Student: The target is the bacterial killer suppression protein: MDIIFKTKKFQKLCNSEVELIKKFGKTCARKIRARLDDLQAAETLEALRTLPGRCHGLKGDRKNQLSLDVEQPLRLIFEPSNLDIKRKNDGGLDWSSVNEIRVIGVEDTHD

The starting nanobody is: QVQLQESGGGLVQAGGSLRVSCAASGRTDSINAMAWFRQAPGKEREFLAAMNSYGSTLYGDSVRGRFTISRDYAKNSVDLQLDGLRPEDTAVYYCAAILRWARMRDESKYDYWGQGTQVTVSS

Predicted complex (target, then binder):
């Protein structure tokens, strides 16, 4: 998928393995890299259902955002950036319609 | 600016092997991914393989198991090993680069292209 970043600061961090390791440590940096690789290689968000990281939607006021596991308790947070986001008949996000995402950052979601 | 230069093309017998190389120069630390494409006469350009800045690889379906992409960090080059070559592999082989996190299979996402190197496989 195409990946854009909410902030240039986080984009620059993700573009440098050395800086990513300095910020998050070796284990978390390796997992962040693995998640970004999977996201880039996937044709749509649907492909993430079968990949490591337990990709799932967030709840409540963050229901438009998704989470991928990195080093516990941290998560990689992102959202669809397609202009025309499609919903299934049950109102859930149609993951097969998502081919562009915005990475928000790494955070503890408290879930 | 990024400049890409392919090398290693040539004539090879069917069943043979060839290694094509893509040297990058200019703002090479801004490259997110490098890829190989090919175009045979009268055909559309075809994705062969890509490698991103983390070293992760992606292969086209037609070449999976026969072609291997690798990186030489010292030369700042991305190479494609072509094994089990067939007359149908005859094409111009293009190197390309993306500066952004984009779909590596999509030729429209590539910002920079080399001039190509001819690979000819005789029967």
């Amino acid at each position: 998928m195409d990946i854009i970043f909410k902030t240039k600061k986080f984009q620059k961090l993700c573009n440098s393995e050395v800086e990513l390791i300095k910020k998050f440590g070796k284990t978390c940096a390796r997992k962040i890299r693995a998640r970004l690789d999977d996201l880039q290689a996937a044709e749509t968000l649907e492909a993430l259902r079968t990949l490591p990281g337990r990709c799932h939607g967030l709840k409540g006021d963050r229901k438009n955002q998704l989470s991928l596991d990195v080093e516990q308790p941290l998560r990689l947070i992102f959202e669809p950036s397609n202009l025309d986001i499609k919903r299934k008949n049950d109102g859930g996000l149609d993951w097969s319609s998502v081919n562009e995402i915005r990475v928000i950052g790494v955070e503890d979601t408290h879930d | 600016q990024v400049q890409l230069q392919e090398s290693g093309g040539g004539l090879v017998q069917a069943g043979g092997s060839l290694r094509v190389s893509c040297a990058a120069s200019g703002r090479t630390d801004s490259i997110n991914a490098m890829a190989w494409f090919r175009q045979a006469p009268g055909k559309e350009r075809e994705f062969l393989a890509a490698m991103n800045s983390y070293g992760s690889t992606l292969y086209g379906d037609s070449v999976r198991g026969r072609f291997t992409i690798s990186r030489d960090y010292a030369k700042n080059s991305v190479d494609l090993q072509l094994d089990g070559l067939r007359p149908e592999d005859t094409a111009v082989y293009y190197c390309a680069a993306i500066l952004r996190w984009a779909r590596m299979r999509d030729e429209s996402k590539y910002d920079y292209w080399g001039q190509g190197t001819q690979v000819t496989v005789s029967s």

Every structure and outcome here is a computed prediction, with no binding measurements behind it.

With each chain numbered sequentially, does N32→Y/W101→G/K109→N give the target a stronger partner?

Tutor: No, a far weaker one is predicted, with no reliable pose. In the parent, CDR3's W101 packs against target I3, F5, L36 and Q40, while N32 hydrogen-bonds to Q40 and K109 forms a salt bridge with D2. Losing the large ring probably matters, but three substitutions share the blame.

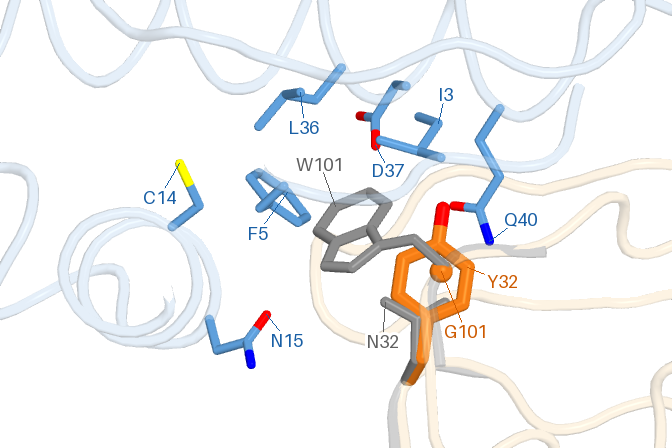
W101→G and N32→Y overlaid on the parent's pose near target I3, F5 and Q40, with old side chains gray, new ones orange and target residues blue. The close-ups each come from a single predicted structure, whose polar contacts are dashed; some don't hold up in repeat predictions, and the text doesn't count them.

Student: True or false: Y54→S/A102→D/R103→K would outperform the parent.

Tutor: False, it is predicted to underperform, and its placement is uncertain. Serine cannot reproduce the packing of CDR2's Y54 on target R33 and L36. The new aspartate may also be repelled by the target's acidic D2, which neighboring R103 contacts.

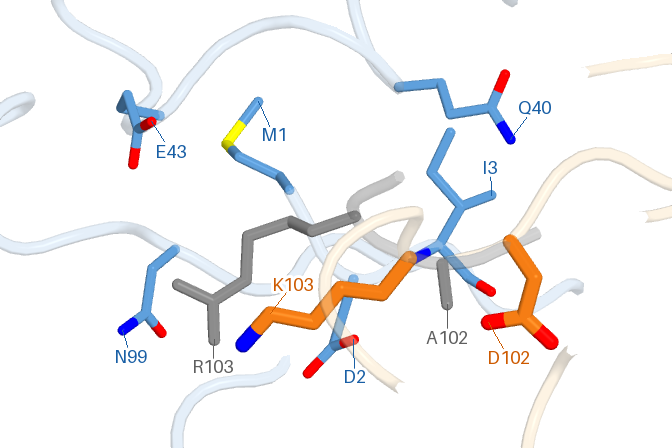
R103→K and A102→D near target M1, D2 and Q40.

Student: Does S56→R/R103→H leave binding intact?

Tutor: No, the prediction is impaired binding. R56 gains a salt bridge with target D38, and H103 hydrogen-bonds to M1 and E43. However, S56's bond to D37 goes, as do N52's original bonds to D37 and Q40. CDR2 finds backbone bonds instead, apparently a poor trade.

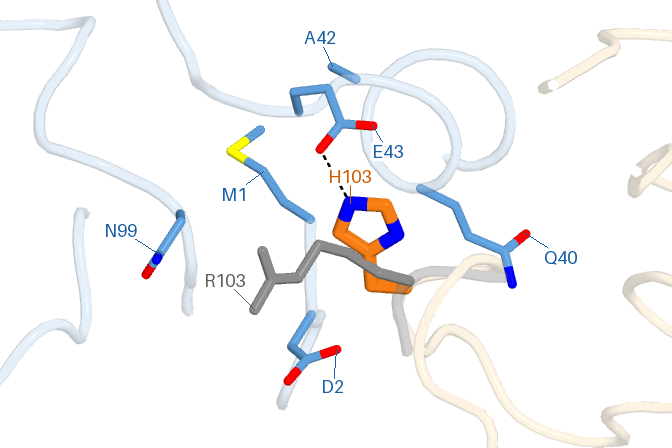
R103→H near target M1, D2 and E43.

Student: Tighter or looser binding after S56→N/W101→L?

Tutor: Much looser, as modelled, with no dependable pose. Leucine is hydrophobic, but it lacks tryptophan's broad face and the ring NH suited to bonding with target N15. This step cannot separate that loss from the change at 56.

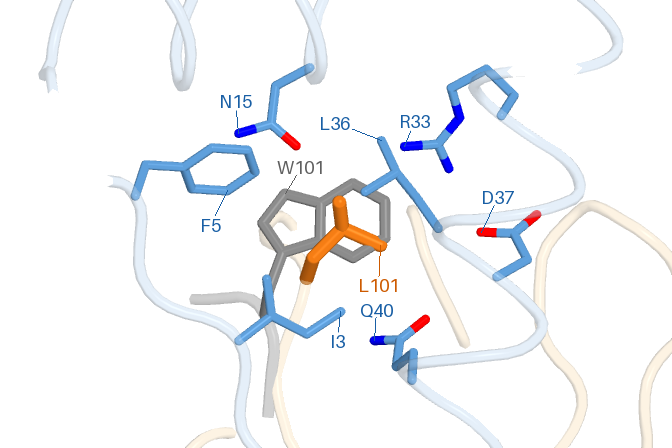
W101→L near target I3, F5, N15 and L36.

Student: Does S56→I/A102→E make a stronger partner?

Tutor: No, a far weaker one is expected, again without a settled pose. Isoleucine cannot keep S56's side-chain hydrogen bond to target D37, and glutamate brings negative charge near target D2. Either could be costly.

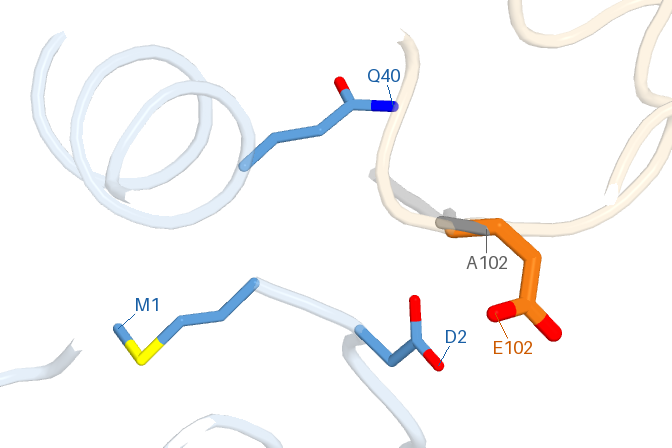
A102→E overlaid on the parent's pose near target M1, D2 and Q40.

Student: True or false: N52→S/Y54→N/S56→N would beat the parent.

Tutor: True, by prediction, and this becomes the parent. The pose shifts, and CDR2 gathers around target D37, bonding through S52, S53, N56 and the backbone of N54. N56 also bonds to D38 and packs on A41. Surrounding a carboxylate with hydrogen-bond donors plausibly outweighs the loss of Y54's packing and W101's bonds to I3 and N15.

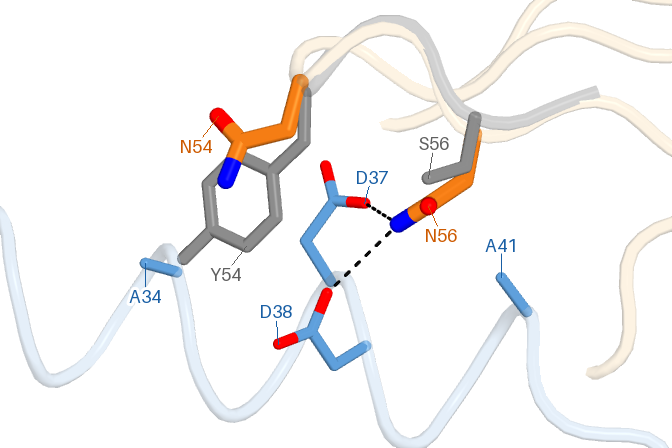
Y54→N and S56→N near target D37, D38 and A41, with the old binder laid onto the new pose.

Student: Does binding survive S53→I/N54→Y?

Tutor: Yes, it is predicted to improve, so both substitutions carry forward. Position 53 gives up its side-chain bond to target D37, but both positions keep their backbone bonds to it. The restored tyrosine lies against R33, A34 and D37 on the target's helix, and that wider packing may explain the gain.

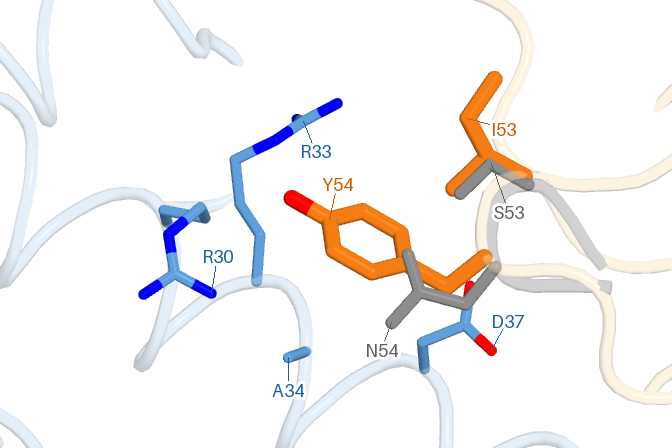
N54→Y and S53→I near target R33, A34 and D37.

Student: Tighter or looser after S52→N/R100→K/A102→G?

Tutor: Far looser in the model, with no convincing pose. R100 only grazes target N15 and Q40. Asparagine served at 52 originally but may not fit the shifted CDR2, and glycine could loosen the backbone that bonds to Q40.

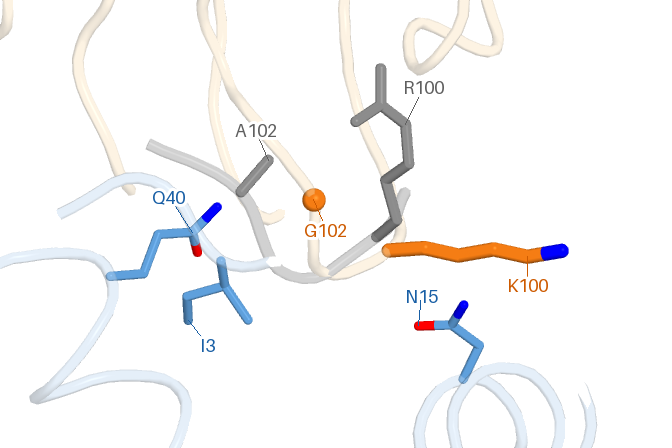
A102→G and R100→K near target I3, N15 and Q40.

Student: Would A102→T/R105→P give a stronger partner?

Tutor: No, a much weaker one is predicted, and its position is unclear. Proline removes R105's salt bridge with target E43 and restricts the loop. Threonine adds a branch beside the backbone that bonds to Q40. Either might distort CDR3.

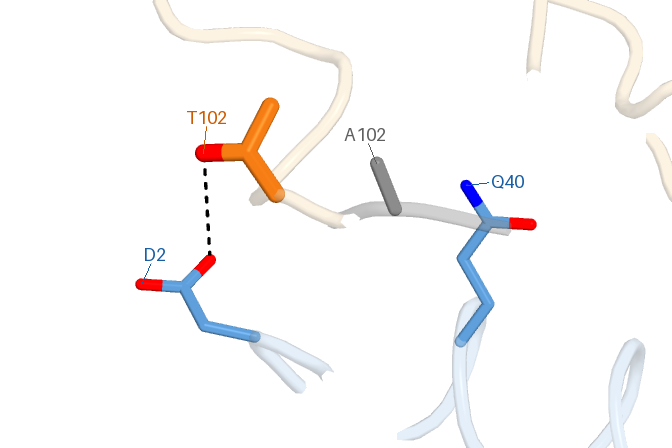
A102→T near target D2 and Q40.

Student: True or false: S52→A/A102→T would outperform the parent.

Tutor: False, it is expected to fall far short. T102 keeps the backbone bond to target Q40 and adds a bond to D2, but A52 has no hydroxyl for D37, and W101 moves from C14 toward I3. The missing hydroxyl is a plausible cause, though threonine has now appeared in two large setbacks.

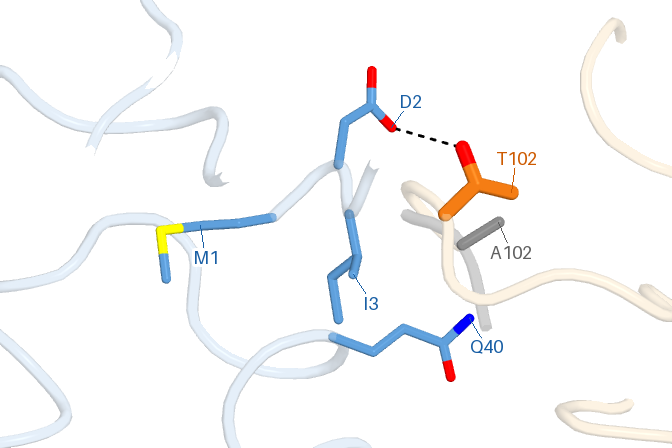
A102→T near target D2, I3 and Q40.

Student: Does S52→G/N56→T leave binding intact?

Tutor: No, predicted binding suffers badly. G52 hardly reaches target D37, and T56 bonds to D38 but only packs on D37. Two side-chain bonds to that aspartate vanish, and a new one from G55's backbone seems unable to compensate. W101 also loses contact with C14 and R33.

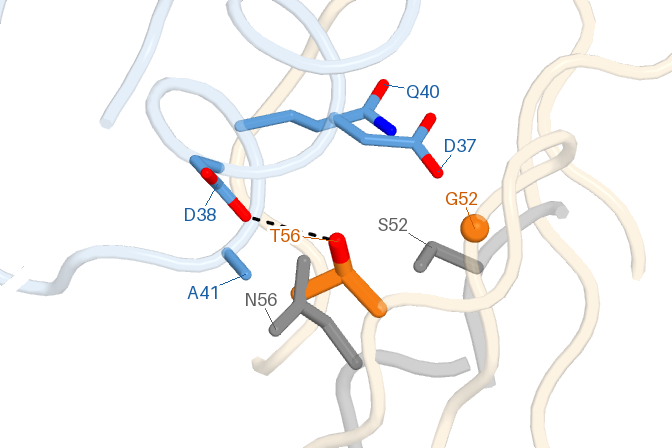
N56→T and S52→G near target D37, D38 and A41.

Student: Tighter or looser with Y54→L/R105→A?

Tutor: Looser, as computed. L54 still touches target A34 and D37 but no longer R33, and I53 loses its backbone bond to D37. A105 gives up the E43 salt bridge. The smaller side chain may seat CDR2 less well, although the two effects are entangled.

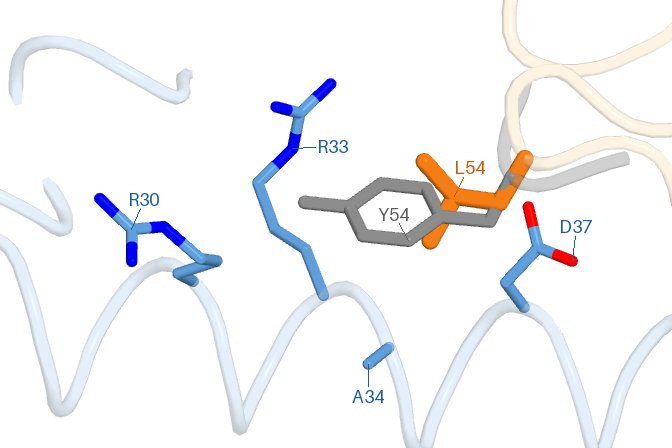
Y54→L near target R33, A34 and D37.

Student: Does I53→V/W101→G yield a stronger partner?

Tutor: No, a far weaker one is predicted, with no trustworthy pose. Valine is a modest change where the bond to target D37 comes from the backbone. Glycine removes the ring lying against C14, R33, L36, D37 and Q40, making it the likelier cause.

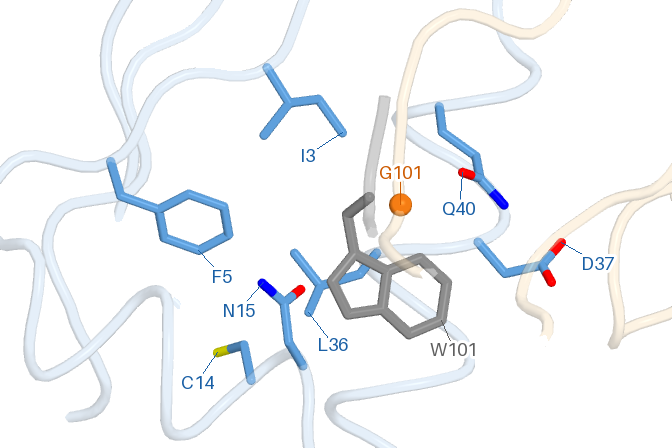
W101→G overlaid on the parent's pose near target C14, L36, D37 and Q40.

Student: True or false: N56→S/W101→S would beat the parent.

Tutor: False, the model puts it far behind. S101 pairs its backbone with target I3 and packs there, but tryptophan's contacts along the helix disappear. S56 holds D37 without reaching D38 or A41, and the backbone bonds from 53 and 54 to D37 go too. Pairing with I3 seems insufficient to offset all that.

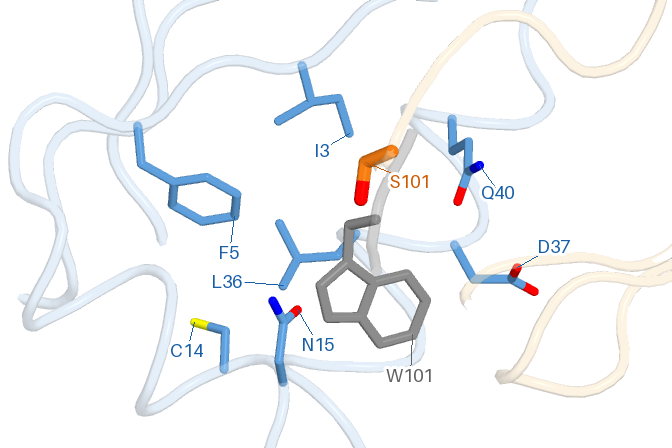
W101→S near target I3, L36, D37 and Q40.

Student: Is binding preserved with Y54→I/W101→N/R105→E?

Tutor: No, it is predicted to be severely impaired, and no clear pose emerges. Both aromatic rings leave the target's helix, and the salt bridge to E43 gives way to a possible repulsion between glutamates. Any of these could contribute.

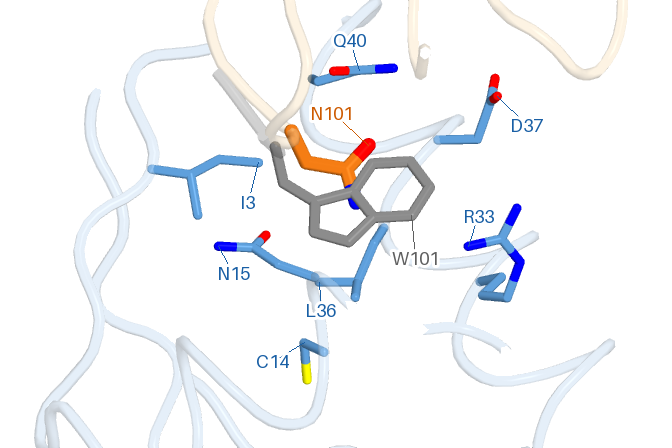
W101→N overlaid on the parent's pose near target R33, L36 and Q40.

Student: Tighter or looser after A102→L/R105→N?

Tutor: Tighter, by prediction, and both substitutions are kept. L102 packs on target D2 and retains the backbone bond to Q40. R100's backbone now bonds to Q40 too, W101 regains its backbone pairing with I3, and the binder's D106 no longer sits close to like-charged D2. N105 makes no lasting contact, so the E43 salt bridge appears dispensable here. Better seating of CDR3 may explain the gain, though neither substitution is isolated.

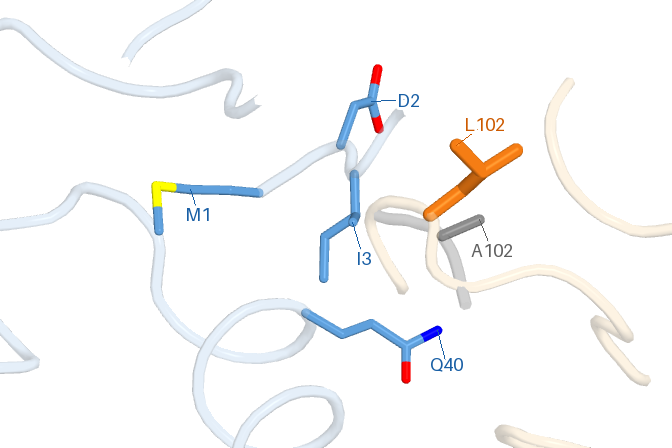
A102→L near target M1, D2, I3 and Q40.

Student: Which design is best overall?

Tutor: This last one, predicted to bind far better than the start, with a confidently modelled interface. It carries N52→S/S53→I/S56→N/A102→L/R105→N: QVQLQESGGGLVQAGGSLRVSCAASGRTDSINAMAWFRQAPGKEREFLAAMSIYGNTLYGDSVRGRFTISRDYAKNSVDLQLDGLRPEDTAVYYCAAILRWLRMNDESKYDYWGQGTQVTVSS

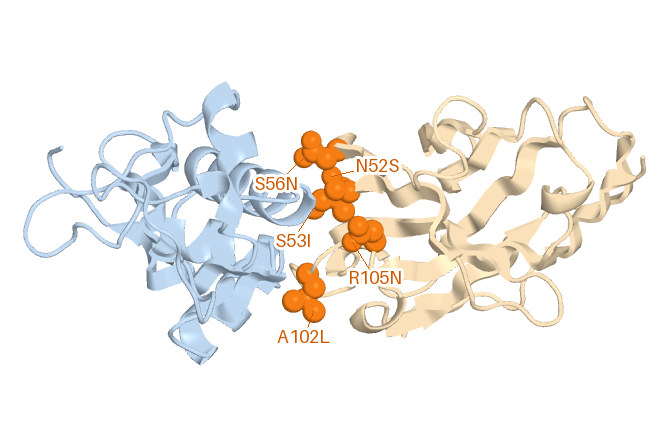
The whole final complex, with the target pale blue, the binder pale orange and side chains that differ from the start as orange spheres.

Student: So what does this target want from a binder?

Tutor: The predictions favor two anchors. In CDR2, target D37 is surrounded by hydrogen bonds from a small hydroxyl at 52, the backbones of 53 and 54, and an asparagine at 56 that also reaches D38. Tyrosine at 54 adds packing along R33 and A34.

In CDR3, they favor tryptophan at 101, spanning target I3, F5 and the helix from R33 to Q40. Every variant replacing it fares far worse, though always alongside other substitutions. Around it, the backbones of 100 and 102 hold Q40, leucine at 102 and R103 pack on the target's N-terminal residues, M104 covers Q40 and A41, and K109 supplies a positive charge for D2.

They argue against shrinking 101, stripping the side-chain donors from 52 and 56, or putting an acid, glycine or threonine at 102, with the same caution about combined substitutions. Keeping both anchors seated appears to matter more than a salt bridge to D38 or E43.